Designing an antibody Fv against a DUF167 domain-containing protein

The target is a DUF167 domain-containing protein, and the sequence used here may be just one domain of it.

Target sequence: MKKYRVTVRFSADGRLEVAGDEITVSIKSQPERGRANRELVRRLAEHFGVSEQDVRILSGLASRKKIVEVAA

The site covers a helix rich in charged residues, the loop and helical turn that follow it, and neighbouring strands and loops. The binder is an antibody Fv, with VH and VL each numbered sequentially along the chain shown.

Starting design: VH: EVQLVQSGAEVKKPGSSVKVSCKASGGTSSNFAASWVRQAPGQGLEWMGGINSFFDTTNYAQKFQGRVTITADESTSTAYMELSSLRSEDTAVYYCARKDLPKTDTPNSAESWGQGTLVTVSS VL: NFMLTQPHSVSESPGKTVTISCTRSSGSIGDEYVYWYQQRPGSAPTTVIYRSDDRPSGVPDRFSGSIDSSSNSASLTISGLKTEDEADYYCQSADGSTYYKVFGGGTKLTVL

Predicted starting complex, target first:
């Protein structure tokens, strides 16, 4: 398993960048109550080729800056 | 722009095994996720299983559990699928589909498909 | 453990718009990405839509993907239909807990 510092951007450009333990990712959803977090988890799972249950937000549920764990 | 080249067509007897390879050209050292998908004559696409080279995990459709083995060789950028105890209903074209796992995604991050490998099982 | 149901065939005239549906039998269509593949006779599939509504480089913008939560379905829409679009089309999604991939049964598009 591996932990990442994730910065969320609200944009439709589809970009995702990994630099060491940092990820910057674009999310299309509005920054509302769990929609963005669900899209973030789905987007990260797709990027890493893992199941969504392998992606957990450990902190920052209401913040654009989060700690996320990816494990297979 | 990774191109996937699969091994050539094979004719097999019932009860034997086949191992199909899928090599990425272009020399990237990226980890990858690959799936094996087959298509019997006149039929649709059927997922068999996949491998993730970053996490060293495999996952098999229940129908093929115990008969299929999927492996990867990262040094040659090649995925393999071996199907054992072949039967006539295993006659199909076998495809690999691969997504490279780069550090940075771009708008062109879709899976690539190999050309397919015909495996014919007959006596 | 779910199925994706597509119409067996659809047809439409050149220049018109066709929509191919992909209905998920259990679980929410919106919880997992949907992918669409085009397969011409004798050829390998190619991806025309990934991540539900994104197009790979080289796919014309007349191809689009969408999700409809009320019918629990995804759709592939092809506008400005051309004879070269005549092909089989497959949708694909995943089980979020097992990462098993599931294909729809495929749809034969005929351009008349």
């Amino acid at each position: 398993m591996k932990k990442y510092r994730v910065t969320v951007r609200f944009s439709a450009d589809g970009r995702l960048e990994v630099a060491g333990d940092e990820i910057t990712v674009s999310i299309k959803s509005q920054p509302e109550r769990g929609r963005a977090n669900r899209e973030l988890v789905r987007r990260l799972a797709e990027h890493f080729g893992v199941s969504e249950q392998d992606v957990r937000i450990l902190s920052g549920l209401a913040s654009r800056k989060k700690i996320v764990e990816v494990a297979a | 722009e990774v191109q996937l080249v699969q091994s050539g067509a094979e004719v097999k007897k019932p009860g034997s095994s086949v191992k199909v390879s899928c090599k990425a050209s272009g020399g990237t050292s990226s980890n990858f996720a690959a799936s094996w998908v087959r298509q019997a004559p006149g039929q649709g696409l059927e997922w068999m299983g996949g491998i993730n080279s970053f996490f060293d995990t495999t996952n098999y459709a229940q129908k093929f559990q115990g008969r299929v083995t999927i492996t990867a060789d990262e040094s040659t950028s090649t995925a393999y699928m071996e199907l054992s105890s072949l039967r006539s209903e295993d006659t199909a074209v076998y495809y690999c589909a691969r997504k490279d796992l780069p550090k940075t995604d771009t708008p062109n991050s879709a899976e690539s498909w190999g050309q397919g490998t015909l495996v014919t099982v007959s006596s | 453990n779910f199925m994706l149901t597509q119409p067996h065939s659809v047809s439409e005239s050149p220049g018109k718009t066709v929509t191919i549906s992909c209905t998920r039998s259990s679980g929410s269509i919106g919880d997992e990405y949907v992918y669409w593949y085009q397969q011409r006779p004798g050829s390998a599939p190619t991806t025309v839509i990934y991540r539900s509504d994104d197009r790979p480089s080289g796919v014309p913008d007349r191809f689009s993907g969408s999700i409809d939560s009320s019918s629990n379905s995804a759709s592939l829409t092809i506008s400005g239909l051309k004879t070269e679009d005549e092909a089989d089309y497959y949708c694909q999604s995943a089980d979020g807990s097992t990462y098993y991939k599931v294909f729809g049964g495929g749809t034969k598009l005929t351009v008349l």

All structures and outcomes here are computed predictions, with no measured affinities behind them. Each design is made from, and compared with, the best one so far, called the template.

1. VL Y33D replaces a CDR-L1 tyrosine that lies against the target's Arg42, Arg43 and Glu46. The design is far inferior by the score, and the tyrosine stays. No reliable pose emerges. Aspartate might seem a match for two arginines, but it probably cannot replace the ring's broad contact, and Glu46 may repel it.

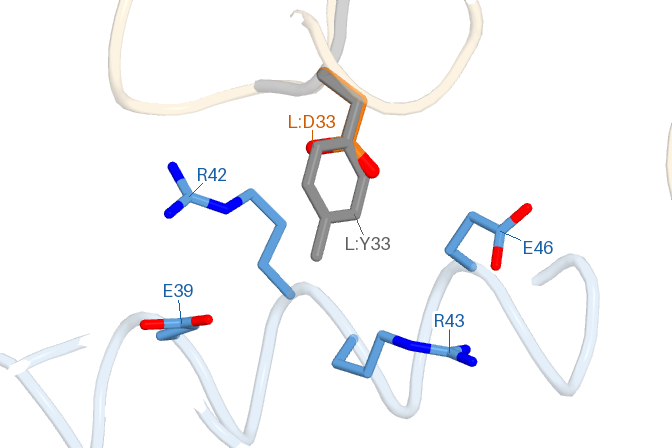
VL Y33D is laid onto the template's pose near target Glu39, Arg42, Arg43 and Glu46, with the old side chain gray, the new one orange and target residues blue. Throughout, dashed lines are the polar contacts of just the one model drawn; the text goes by what most predictions agree on, which may be fewer bonds.

2. VH F55R changes a CDR-H2 phenylalanine nestled among target Phe48, Val50, Val70 and Ala72. By the score, the result is far inferior, so the template stands. The complex cannot be modelled with confidence. This patch is nonpolar and likely offers nothing to repay the cost of stripping water from a charged arginine.

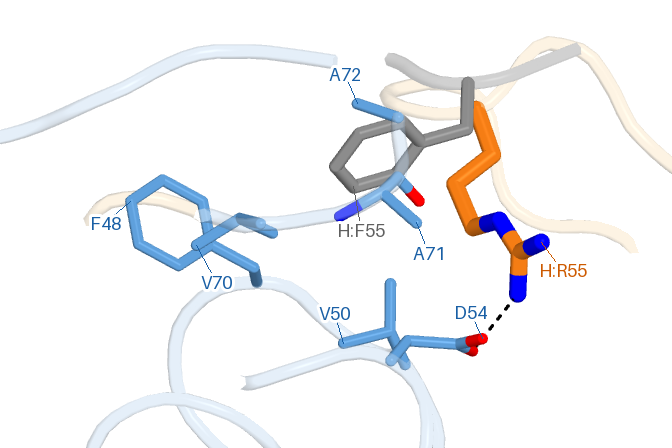
VH F55R is shown with target Phe48, Val50, Val70 and Ala72.

3. VH D105E lengthens an acidic side chain in CDR-H3. The aspartate touches target Leu16 and His47, pairs its backbone with Leu16, hydrogen-bonds to His47 and forms a salt bridge with Arg43, close to the like-charged Glu46. This design is superior by the score and becomes the template. Glutamate makes the same contacts, so they do not explain the gain; its extra methylene may let them form with less strain.

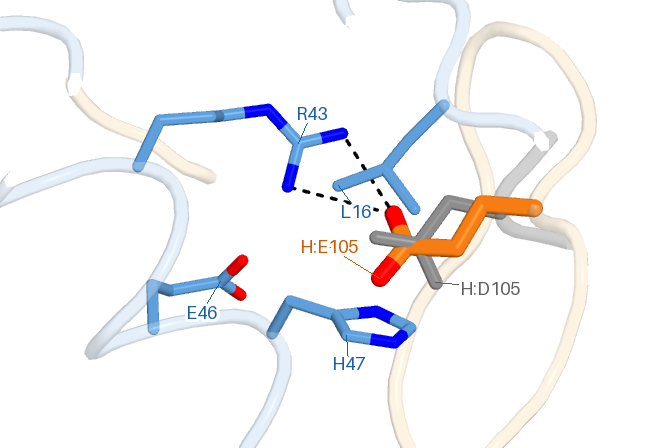
VH D105E is shown among target Leu16, Arg43, Glu46 and His47.

4. VL E32D shortens a CDR-L1 glutamate that sits near another negative charge, target Glu52. The score is essentially unchanged, and the mutation is not kept. Aspartate is still close to Glu52, so any repulsion presumably persists.

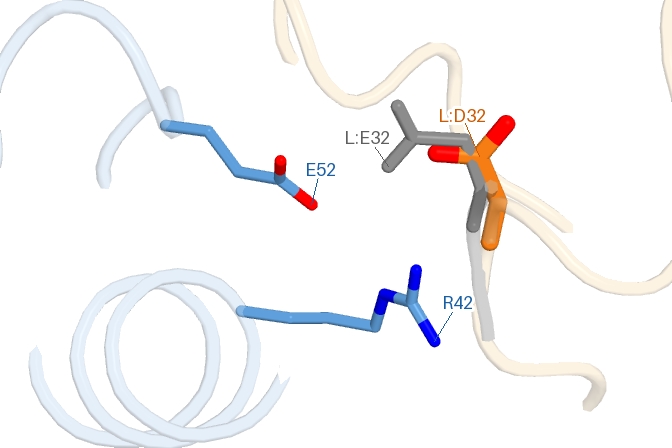
VL E32D appears beside target Arg42 and Glu52.

5. VH T104V swaps a hydroxyl for a methyl in CDR-H3. In the template, the threonine rests on target Glu17 and hydrogen-bonds to the backbone of Val18. The design proves far inferior by the score and is dropped. Valine keeps the Glu17 contact but loses the hydrogen bond. Also lost are the packing of VH Phe54 on target Phe48, the packing of VH Glu105 on target Leu16, and the bond from VH Lys99 to the backbone of target His47. The hydroxyl may therefore help position the loop in this template.

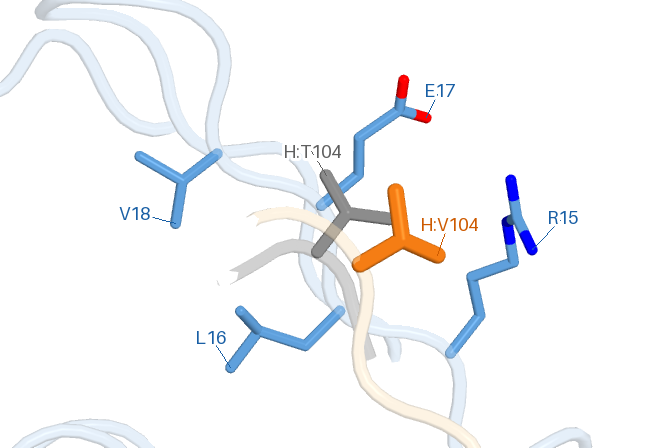
VH T104V is shown along target Arg15, Leu16, Glu17 and Val18.

6. VH K99Y replaces a CDR-H3 lysine that forms a salt bridge with target Glu46, leans on His47 and hydrogen-bonds to the backbones of both. The outcome is far inferior by the score, and lysine remains. There is no trustworthy pose to inspect. A bulky, neutral ring probably cannot stand in for an ammonium group serving several oxygen atoms at once.

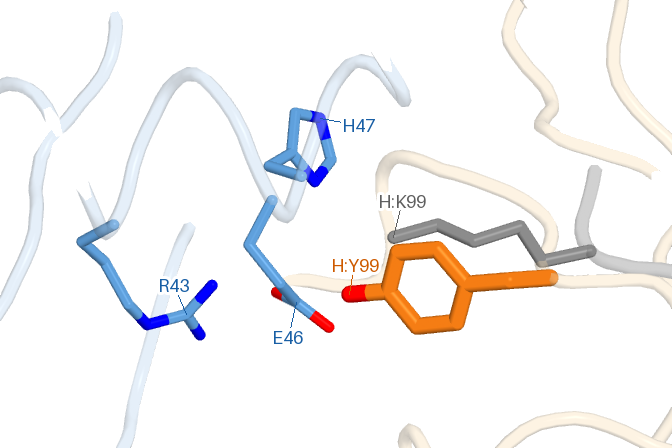
VH K99Y is overlaid on the template's pose near target Arg43, Glu46 and His47.

7. VL Y99F removes the hydroxyl from a CDR-L3 tyrosine lying over target Gly49, Val50 and Ser51. The design scores about level with the template and is not adopted. Phenylalanine still covers Gly49 and Val50, suggesting that the hydroxyl adds little.

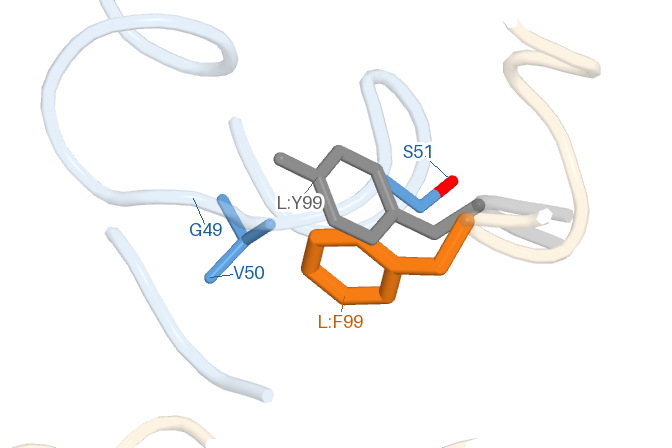
VL Y99F is shown with target Gly49, Val50 and Ser51.

8. VL Y33S puts a small, neutral residue in place of the ring that meets target Arg42, Arg43 and Glu46. Far inferior by the score, this design is set aside. Its placement on the target is uncertain. Since serine and aspartate both fare badly, loss of the ring is a likelier explanation than charge alone.

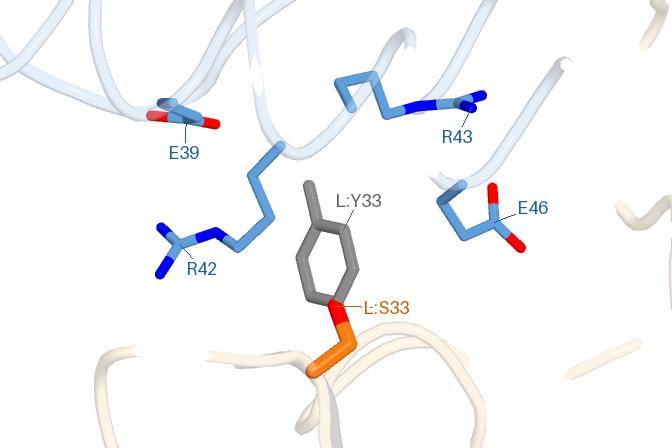
VL Y33S is overlaid on the template's pose beside target Glu39, Arg42, Arg43 and Glu46.

9. VH K103F alters a CDR-H3 lysine that only grazes target Leu16, Val18 and His47. The design is inferior by the score, and the template is retained. Phenylalanine makes only faint contact with Leu16 and Val18. The contacts give no clear reason, though the ring may be left exposed to water.

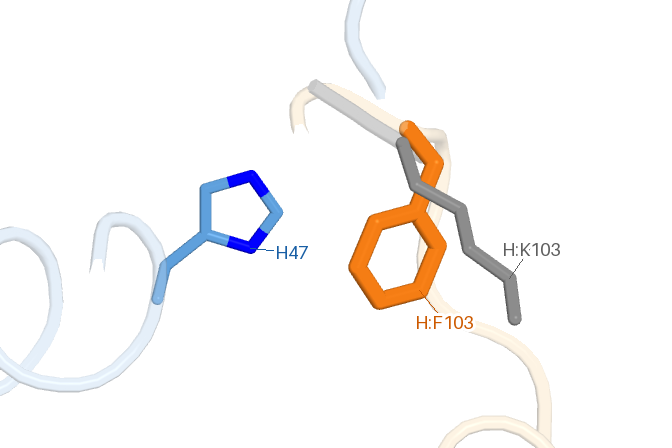
VH K103F appears near target His47.

10. VH A33I, VH L101I and VL Y99I arrive together. VH Ala33, in CDR-H1, has no consistent target contact; VH Leu101, in CDR-H3, touches target Phe48; and VL Tyr99 covers target Gly49, Val50 and Ser51. The combination is superior by the score, and all three mutations enter the template. VH Ile33 now reaches Gly49, VH Ile101 meets both His47 and Phe48, and VL Ile99 holds Val50 and Ser51. Meanwhile, VH Lys99 loses its salt bridge with target Glu46 and its packing on His47, and VH Thr104 loses its bond to target Val18. A closer nonpolar fit may outweigh these losses, but no single mutation can be credited.

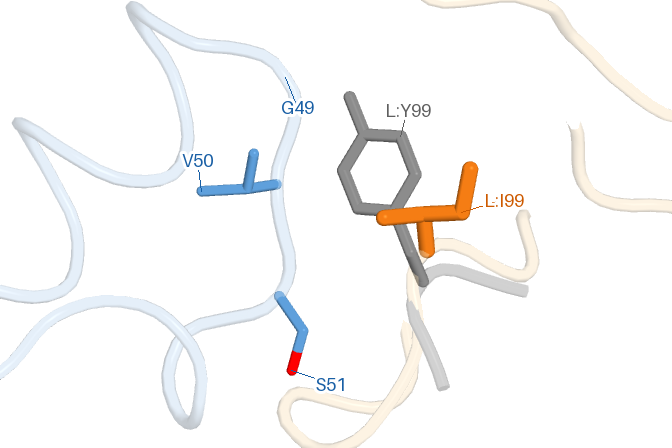
VL Y99I is shown against target Gly49, Val50 and Ser51.

11. VH T104V is now made in the new template, where the threonine only brushes target Leu16 and Glu17. The score hardly moves, and threonine stays. Valine rests against Glu17. The contrast with design 5 probably arises because the hydrogen bond to target Val18 is already absent: a mutation's cost can depend on its background.

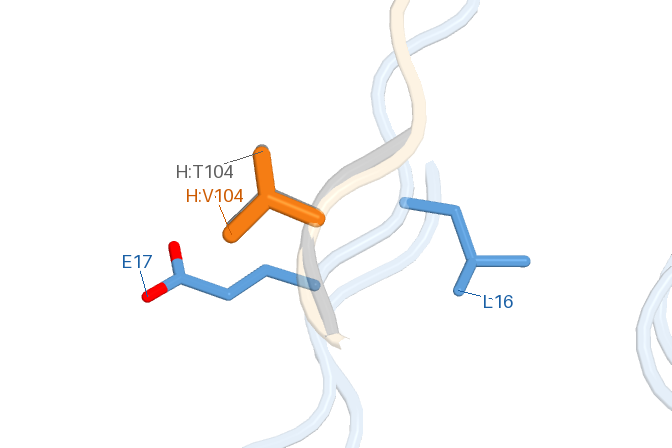
VH T104V is shown beside target Leu16 and Glu17.

12. VL D54Y replaces a CDR-L2 aspartate that forms a salt bridge with target Lys28. By the score this design is superior, and it becomes the template. Tyrosine lies against target Gly14 and Lys28 and hydrogen-bonds to the backbone of Ala12, while VL Arg51 gains a bond to the Gly14 backbone. These contacts seem to be worth more than the lost ion pair, perhaps because VL Asp53 also pairs with Lys28.

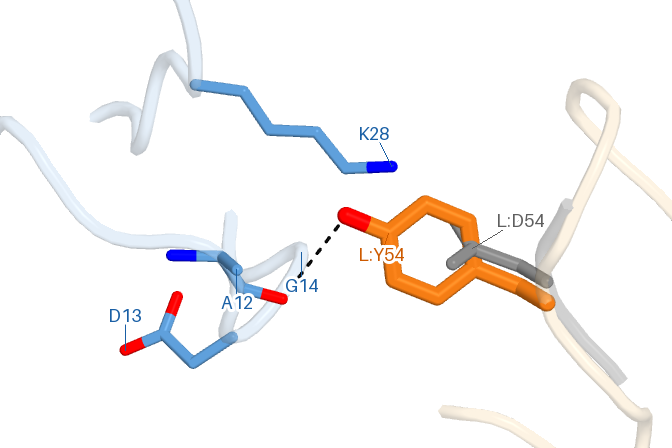
VL D54Y is shown with target Ala12, Asp13, Gly14 and Lys28.

13. VL R51S shortens a CDR-L2 arginine that bonds to the backbone of target Gly14 and lies along Arg43 and Glu46, despite sharing Arg43's charge. The result is far inferior by the score, so arginine is kept. Serine hydrogen-bonds to Glu46 but gives up the packing and the Gly14 bond. VL Tyr54 loses its bond to target Ala12, and a backbone bond to target Arg42 shifts from VL Asp31 to VL Gly30. Arginine's reach apparently matters more than the nearby like charge.

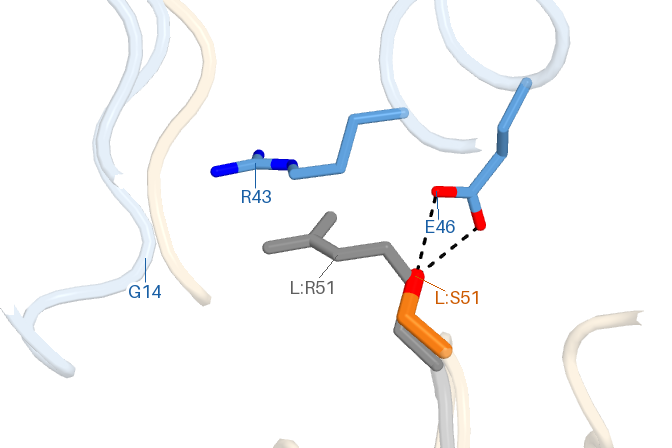
VL R51S appears among target Gly14, Arg43 and Glu46.

14. VL Y54H puts a smaller ring where tyrosine contacts target Gly14 and Lys28 and bonds to the Ala12 backbone. This design is inferior by the score and is not carried forward. Histidine only skims those three residues, probably because it is too short to reproduce the tyrosine's fit and hydrogen bond.

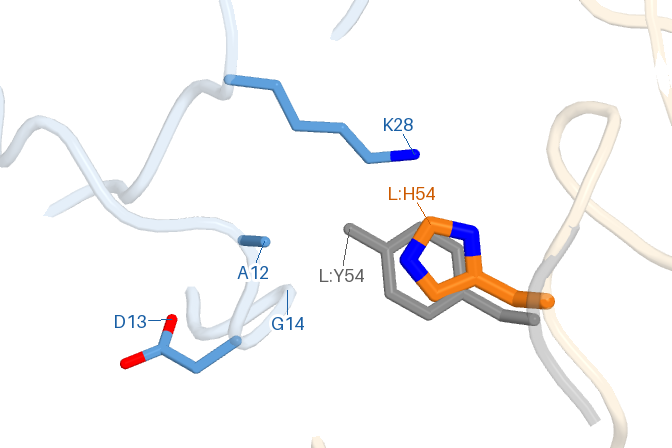
VL Y54H is shown with target Ala12, Asp13, Gly14 and Lys28.

15. VL Y35F removes the hydroxyl of a CDR-L1 tyrosine that hydrogen-bonds to target Glu46. The two designs are comparable by the score, and the template stands. Phenylalanine scarcely meets Glu46. The bond seems dispensable, possibly because other binder residues also engage that glutamate.

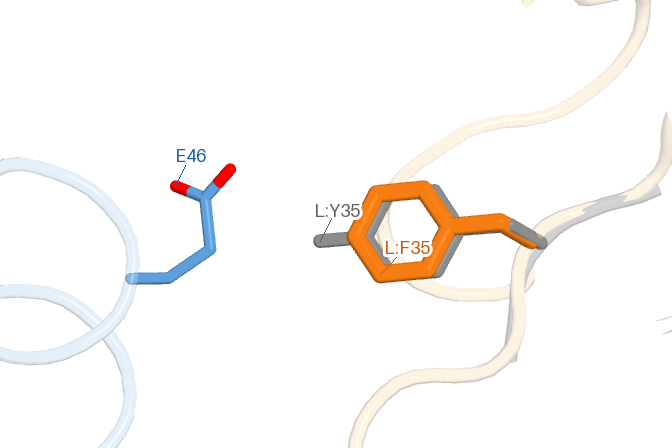
VL Y35F appears next to target Glu46.

The best overall is design 12, which is far superior to the start by the score and has a confidently predicted interface. It carries VH A33I, L101I and D105E, together with VL D54Y and Y99I.

Final design: VH: EVQLVQSGAEVKKPGSSVKVSCKASGGTSSNFIASWVRQAPGQGLEWMGGINSFFDTTNYAQKFQGRVTITADESTSTAYMELSSLRSEDTAVYYCARKDIPKTETPNSAESWGQGTLVTVSS VL: NFMLTQPHSVSESPGKTVTISCTRSSGSIGDEYVYWYQQRPGSAPTTVIYRSDYRPSGVPDRFSGSIDSSSNSASLTISGLKTEDEADYYCQSADGSTIYKVFGGGTKLTVL

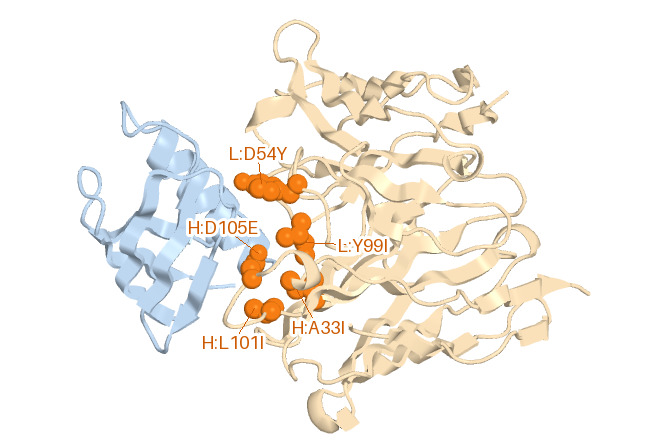
The whole final complex is shown with the target pale blue, the binder pale orange and the side chains that differ from the start as orange spheres.

For this target, the predictions favor large side chains along the charged helix: tyrosine at VL 33 and arginine at VL 51 against target Arg43 and Glu46, and lysine at VH 99, which pairs with Glu46 again in the final model. They prefer glutamate to aspartate at VH 105, opposite target Arg43 and His47. Around target Phe48, Gly49 and Val50, they favor nonpolar residues: phenylalanine at VH 55 and, as a set, isoleucines at VH 33, VH 101 and VL 99. At VL 54 they favor a tyrosine that reaches the backbone of target Ala12.

The changes to avoid for predicted binding are small residues at VL 33 or VL 51, arginine at VH 55, histidine in place of VL Tyr54, and the aromatic replacements tried for VH Lys99 and Lys103. The hydroxyl of VL Tyr35 appears optional, whereas that of VH Thr104 seems worth keeping whenever it bonds to the target's backbone.